# Editing a minibinder against tubulin-specific chaperone A

The target is tubulin-specific chaperone A from Coccoidea.

Target sequence: MEGEAKNLKIKTGTLKRLTKEKVMYEQEVVTLQEKLKMYKDEGRDEYFIKKQTEVLKEASMMVPDTLRRLQKAYQDLKMNVEGATNVPQDSEIYGNASAALTNAEPHLVE

Starting binder sequence: SRELSEEEIEEMLEDLYERVLKRLGVNKGPFLHVIDEVALVILQGIEDPEELFEAVMAVIEELRRRHGENPKAKITREEVERLAREELERRSQ

Modelled complex:
Amino acid sequence: MEGEAKNLKIKTGTLKRLTKEKVMYEQEVVTLQEKLKMYKDEGRDEYFIKKQTEVLKEASMMVPDTLRRLQKAYQDLKMNVEGATNVPQDSEIYGNASAALTNAEPHLVE
Amino acid sequence: SRELSEEEIEEMLEDLYERVLKRLGVNKGPFLHVIDEVALVILQGIEDPEELFEAVMAVIEELRRRHGENPKAKITREEVERLAREELERRSQ
């Protein structure tokens, strides 16, 4: 009972963090893409462009990594919400877990 | 004693995750996916943020010792949970 409730709280927090991180990394990639285009249009030197391309590549790799962790956290929380027999369905803990699942759903794909 | 609020747990998890990633540096490897699994177990008995961080790092360091920096390491949930429970038990004594 306390164990199930605490478990839901922790998994809800984890899912909320990963949802925010995916959005953050996606925006970072867009920002870096726009900056790289601007630098190329400005005619910045080739070494500078190369370094910024590496920064973009590193940032781009964070998106699929975060997506995988988000998908796992989503399934894990969903399974625990569906299996929770000792947490009232009208409780704030249950409601917040359900809301976190709903809020994460549009982000489960690229 | 006092039950942690959802907000407190969320803040602790965010702080923990950032601190663990900073400590791991560029050698994050297969350990990115286990941080939250380890924290889930440790937080059942340790709610002090500094002790939580140190316990989580101890488990990750043990996983690193067992599996090296192999990016294809197959670290199962069962192993993670077992090591985390052992660490929690050690710190309770």

All structures and binding effects here are model predictions, and experiments might show something different.

## Helix 1 and position 37 of the binder

What happens when the binder's Ile9 becomes arginine? Ile9Arg scores far below the parent, the best design so far, which at this point is the starting sequence. Ile9 sits in helix 1 and rests against the target's Lys9 and Ile10. With arginine there, no reliable bound arrangement emerges, so there are no new contacts to inspect. A likely reason is that a long, positively charged side chain suits neither a greasy isoleucine nor a neighboring lysine.

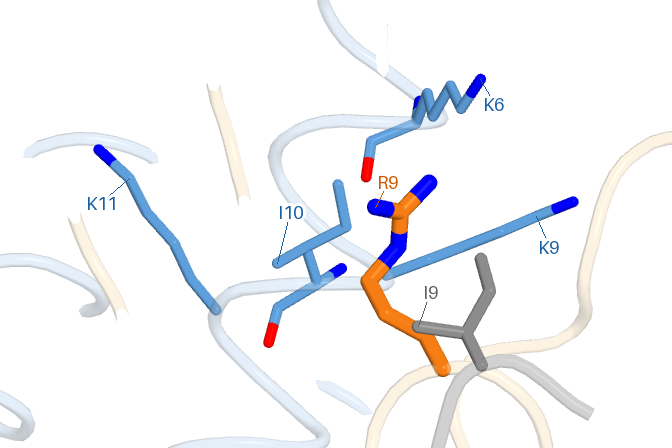
Ile9Arg is laid onto the parent's pose near target Lys6, Lys9, Ile10 and Lys11, with the old side chain in gray, the new one in orange and target residues in blue. Only one of the repeated predictions is pictured each time, with dashes for its possible hydrogen bonds; only those that persist from model to model count as bonds in the text.

Does a large aromatic ring in helix 2 make a difference? Glu37Trp leaves predicted binding about where it was. Neither the glutamate nor the tryptophan holds a consistent contact with the target. Helix 1 shuffles its contacts, with the binder's Leu13, for example, trading target Ile10 and Gly13 for Thr14, but the shifts bring no net benefit. The parent keeps Glu37.

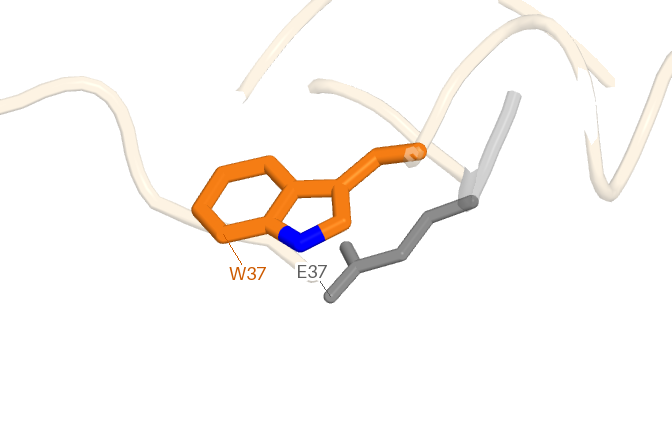
Glu37Trp is shown close up, with no target residue near enough to draw.

How does leucine fare at binder position 14? With Glu14Leu, predicted affinity decreases. The helix 1 glutamate does two jobs: it lies against the target's Arg17 and forms a salt bridge, a pairing of opposite charges, with target Lys20. Leucine still leans on Arg17 but has no charge to offer Lys20, which probably accounts for the drop.

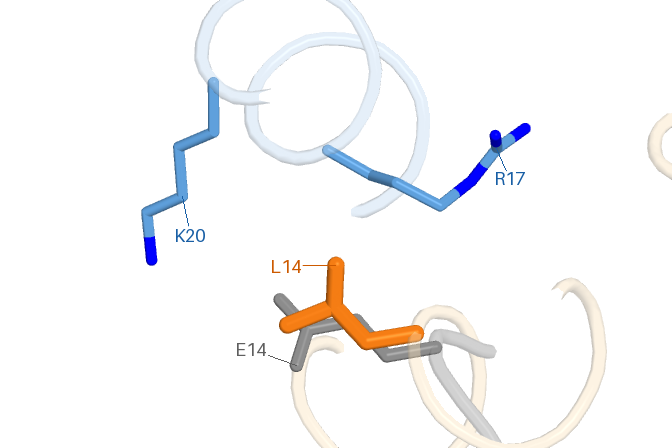
Glu14Leu is shown with target Arg17 and Lys20.

What about a small polar residue at position 37? The Glu37Ser candidate scores level with the parent and is not kept. Serine, like glutamate, finds no lasting partner on the target. Elsewhere, the binder's Glu3 comes close to the similarly charged target Glu2, at no evident cost. Since both tryptophan and serine are tolerated, position 37 seems to matter little in this parent.

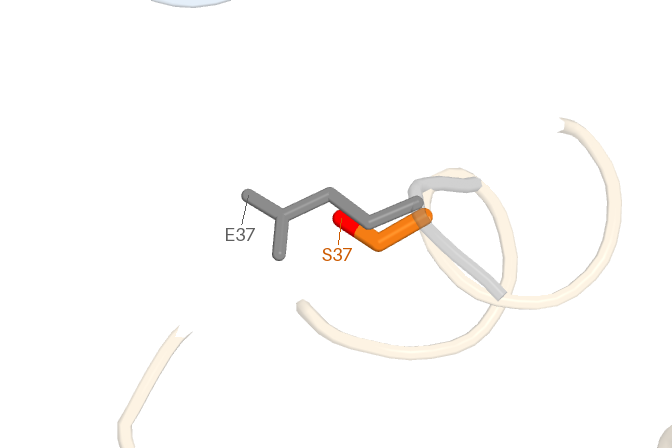
Glu37Ser is shown close up, with no target residue within drawing range.

## Around target Thr14 and Arg17

Can an amide stand in for the acid at binder position 36? Predicted binding is much weaker with Asp36Gln. In the parent, this helix 2 aspartate sits against the target's Thr14 and forms a salt bridge with Arg17. Glutamine can make hydrogen bonds, but it is longer and neutral, and the candidate has no trustworthy modelled pose. Either the lost charge or the extra length could be responsible.

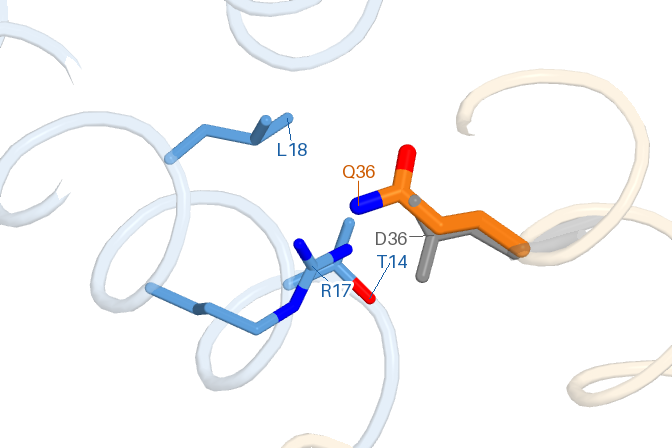
Asp36Gln is overlaid on the parent's pose beside target Thr14, Arg17 and Leu18.

How does an aromatic side chain do in the same place? Asp36Phe is predicted to destabilize the complex severely. In principle a ring can stack against arginine and cover nearby nonpolar surface. Here, though, the binder cannot be placed on the target with any confidence, which suggests that a bulky ring is a poor replacement for the compact charge pair with Arg17.

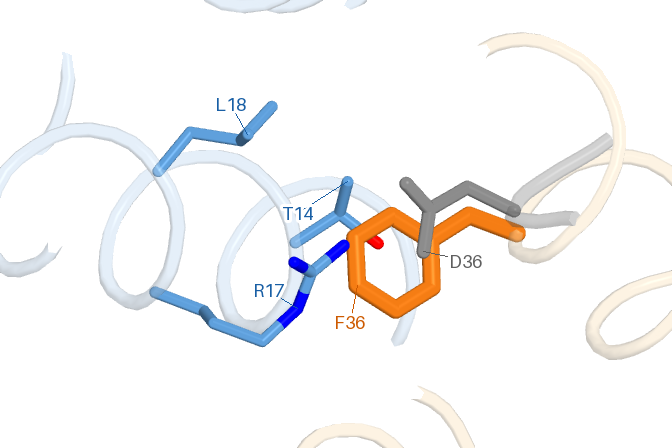
Asp36Phe is superimposed on the parent's pose, with target Thr14, Arg17 and Leu18 drawn.

What does a shorter hydrophobic residue do at position 13 of helix 1? Leu13Val scores below the parent. The binder's leucine lies over target Ile10 and Gly13, where glycine's lack of a side chain leaves room for a close approach. Valine only grazes target Thr14 and Arg17, and the salt bridge from binder Glu10 to target Lys20 disappears too. It appears too short to fill the space that leucine occupies.

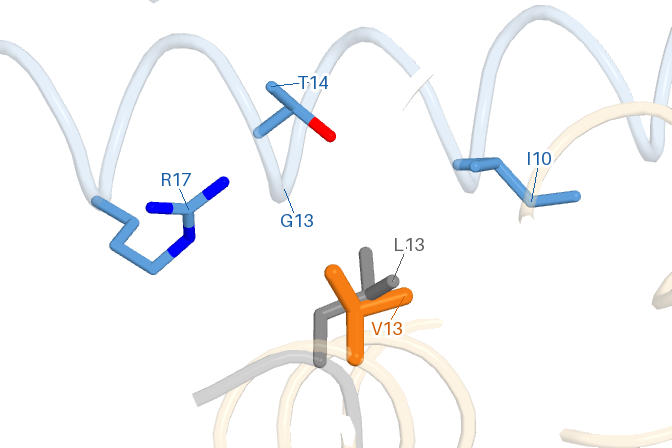
Leu13Val is shown among target Ile10, Gly13, Thr14 and Arg17.

Would a polar residue closer to aspartate's size suit position 36? Asp36Thr is predicted to impair binding greatly. Threonine is compact and carries a hydroxyl group, but it cannot form aspartate's salt bridge with target Arg17, and no dependable pose is found. This makes bulk alone a less convincing explanation for the results at this position.

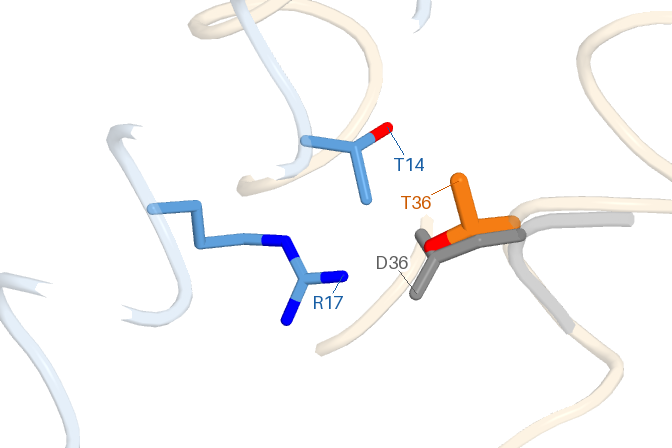
Asp36Thr is placed on the parent's pose next to target Thr14 and Arg17.

And how does a branched hydrocarbon behave there? With Asp36Ile, predicted affinity decreases sharply. Isoleucine might be expected to nestle against target Thr14, yet the bound arrangement is again uncertain. Glutamine, phenylalanine, threonine and isoleucine differ widely in shape and polarity, but all lack a negative charge. The simplest inference is that the pairing with Arg17 anchors the interface, and the parent retains Asp36.

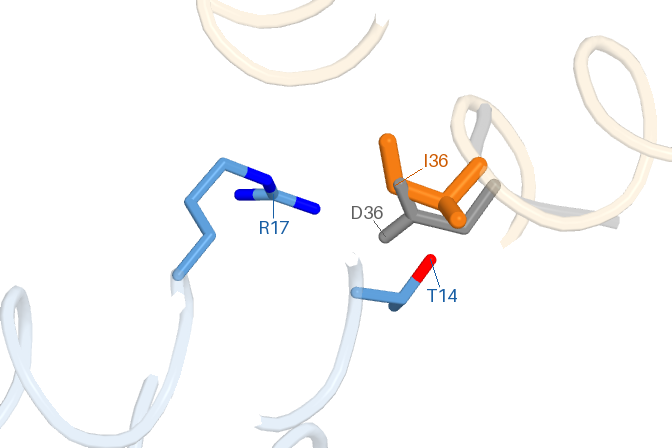
Asp36Ile is laid over the parent's pose alongside target Thr14 and Arg17.

## Near target Asp76 and Lys11

Does it matter which basic residue occupies binder position 77? Arg77Lys is predicted to improve binding, and this candidate becomes the parent. The arginine, in helix 4, forms a salt bridge with the target's Asp76, whereas the lysine makes no persistent contact with the target. The contacts do not explain the gain, though they do suggest that this bridge is dispensable.

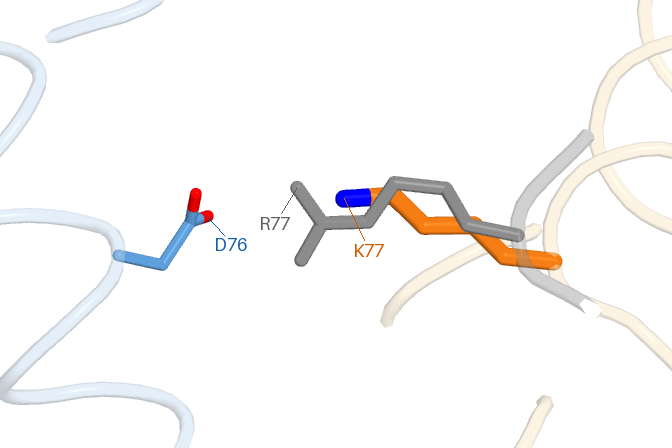
Arg77Lys is shown with target Asp76.

What follows from putting a charge at position 40 of helix 2? Leu40Glu produces essentially no change in predicted affinity. The binder's leucine rests on target Ile10 and Lys11. Glutamate keeps the Ile10 contact, forms a salt bridge with Lys11 and hydrogen bonds to Thr14. It also lands near the target's negatively charged Asp76, which now pairs with binder Lys77. The new attractions may be offset by that repulsion and by the cost of stripping water from a charged group. Leu40 stays.

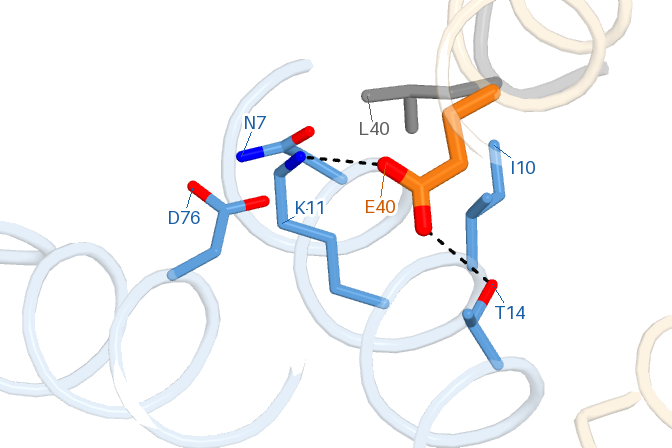
Leu40Glu is shown with target Asn7, Ile10, Lys11, Thr14 and Asp76.

## Along target Lys6, Lys9 and Ile10

What happens if the binder's Glu6 is trimmed to a methyl group? Predicted binding is weaker for Glu6Ala. From the start of helix 1, the glutamate lies against target Lys9, Ile93 and Asn96 and hydrogen bonds to Asn96. Alanine merely brushes Lys9, Thr12, Gly13 and Asn96. Binder Glu10 picks up a contact with target Gly13, but that apparently cannot make up for the lost reach and hydrogen bond.

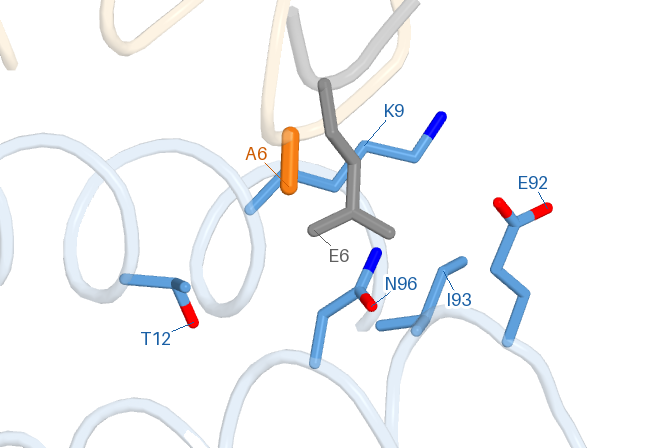
Glu6Ala is shown with target Lys9, Thr12, Glu92, Ile93 and Asn96.

Are leucine and its isomer interchangeable at binder position 43? Leu43Ile scores far below the parent. Both residues, in helix 2, make a backbone hydrogen bond to target Lys6 and press against Ile10, so the contacts leave the drop unexplained. One possibility is that isoleucine, which branches closer to the backbone, fits the site or the helix less comfortably.

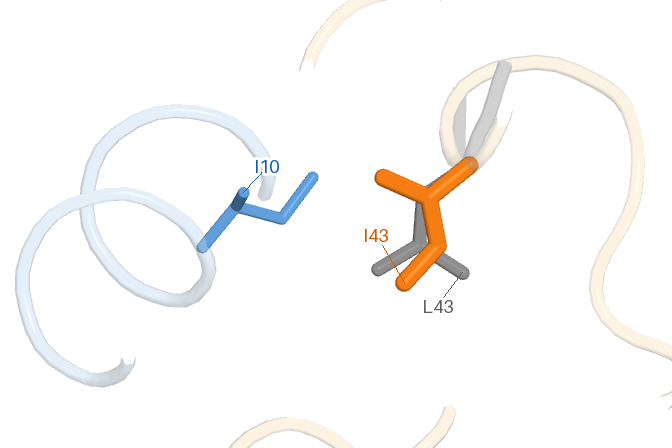
Leu43Ile is shown beside target Ile10.

How does a larger side chain fare at that position? Leu43Tyr is predicted to destabilize the complex substantially. Tyrosine touches target Lys6 and Ile10 but gives up the backbone hydrogen bond to Lys6. Binder Gln44 gains a hydrogen bond to target Asn7, while binder Leu4 loses its backbone bond to target Lys9 and binder Tyr17 loses contact with target Glu21. The ring may be nudging the whole binder out of place. Together with the isoleucine result, this points to a need for leucine's particular shape.

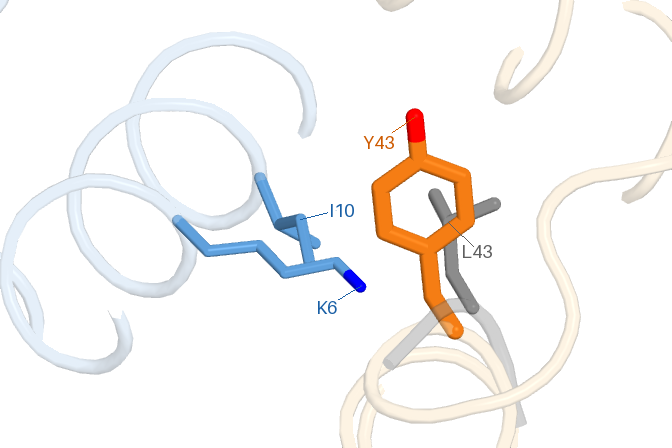
Leu43Tyr is shown with target Lys6 and Ile10.

## Facing target Met61 to Arg69

What does an acid do at binder position 33? With His33Asp, predicted affinity increases, and the edit joins Arg77Lys in the parent. The histidine in helix 2 makes only glancing contact with the target's Arg69. Aspartate forms salt bridges with both Arg68 and Arg69, and binder Asn27 comes to rest on target Met62. The target's Asp65 is close enough to repel the new charge, but attraction to the arginines seems to outweigh it.

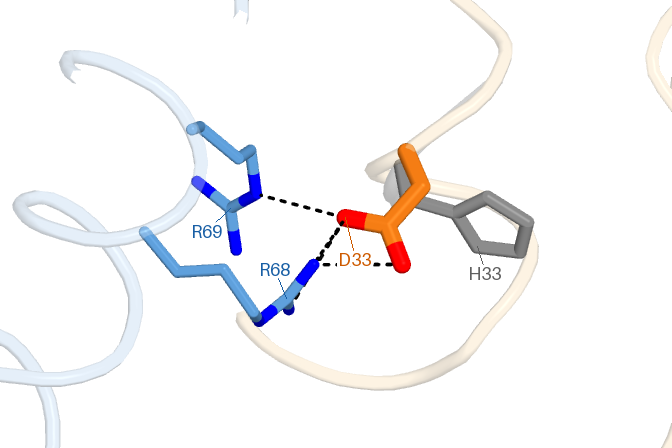
His33Asp is shown with target Arg68 and Arg69.

Does swapping lysine for asparagine in the binder loop before helix 2 have an effect? Predicted binding is stronger with Lys28Asn, so this edit is carried forward too. The lysine only skims target Met61, and the asparagine has no regular target contact. Around it, binder Leu21 and Val26 settle onto target Met62. Meanwhile binder Asn27 leaves Met62, Leu13 loses target Ile10, and Leu32 loses target Arg69. The benefit may be indirect: asparagine readily adopts turn conformations and could help the loop bring hydrophobic side chains to the methionine.

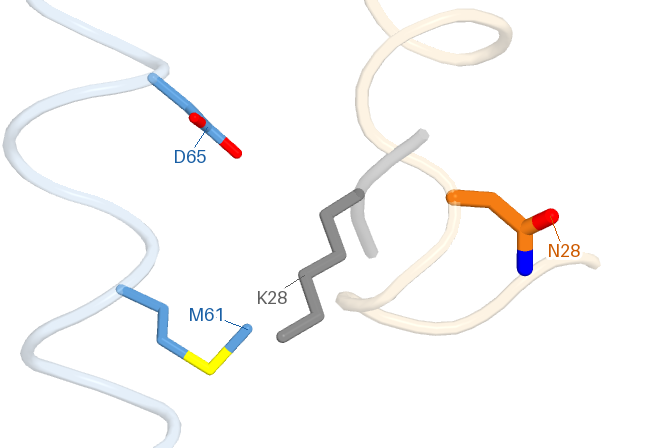
Lys28Asn is shown near target Met61 and Asp65.

## The assembled interface

The best design carries Lys28Asn/His33Asp/Arg77Lys. It scores far above the starting binder, and its interface is predicted with confidence.

Final binder sequence: SRELSEEEIEEMLEDLYERVLKRLGVNNGPFLDVIDEVALVILQGIEDPEELFEAVMAVIEELRRRHGENPKAKITKEEVERLAREELERRSQ

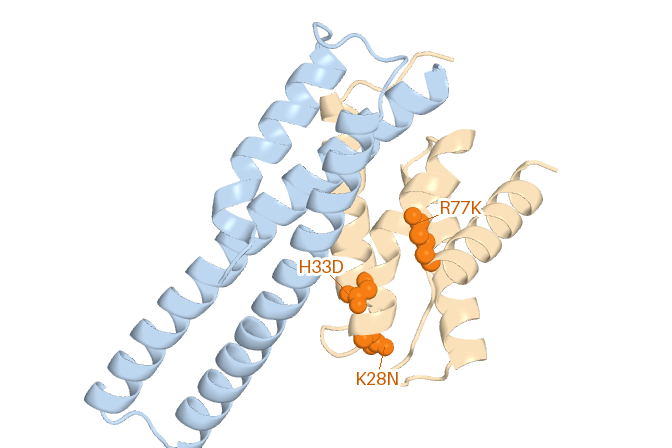
The whole final complex is shown with the target in pale blue, the binder in pale orange and the side chains that differ from the start as orange spheres.

## What this target wants from a binder

The predictions favor acidic side chains placed against the target's basic helical surface. Binder Asp36, paired with target Arg17, appears central. Glu14 pairs with target Lys20, Asp33 engages target Arg68 and Arg69, and Glu6 supplies reach and a hydrogen bond to target Asn96. In the final model, binder Glu10, Glu37 and Glu47 also form salt bridges, although position 37 tolerated replacement in the starting design and the other two were never edited.

Around target Ile10 and Gly13, the predictions favor well-fitted aliphatic side chains: isoleucine at binder position 9 and leucine at 13 and 43. Position 40 accepts leucine or glutamate. Asparagine at 28 and lysine at 77 are preferred without steady target contacts of their own, the former perhaps by helping binder Leu21 and Val26 cover target Met62.

The edits to avoid, going by these predictions, are neutral replacements for Asp36 or Glu14, arginine at 9, shorter side chains at 6 or 13, and early branching or an aromatic ring at 43.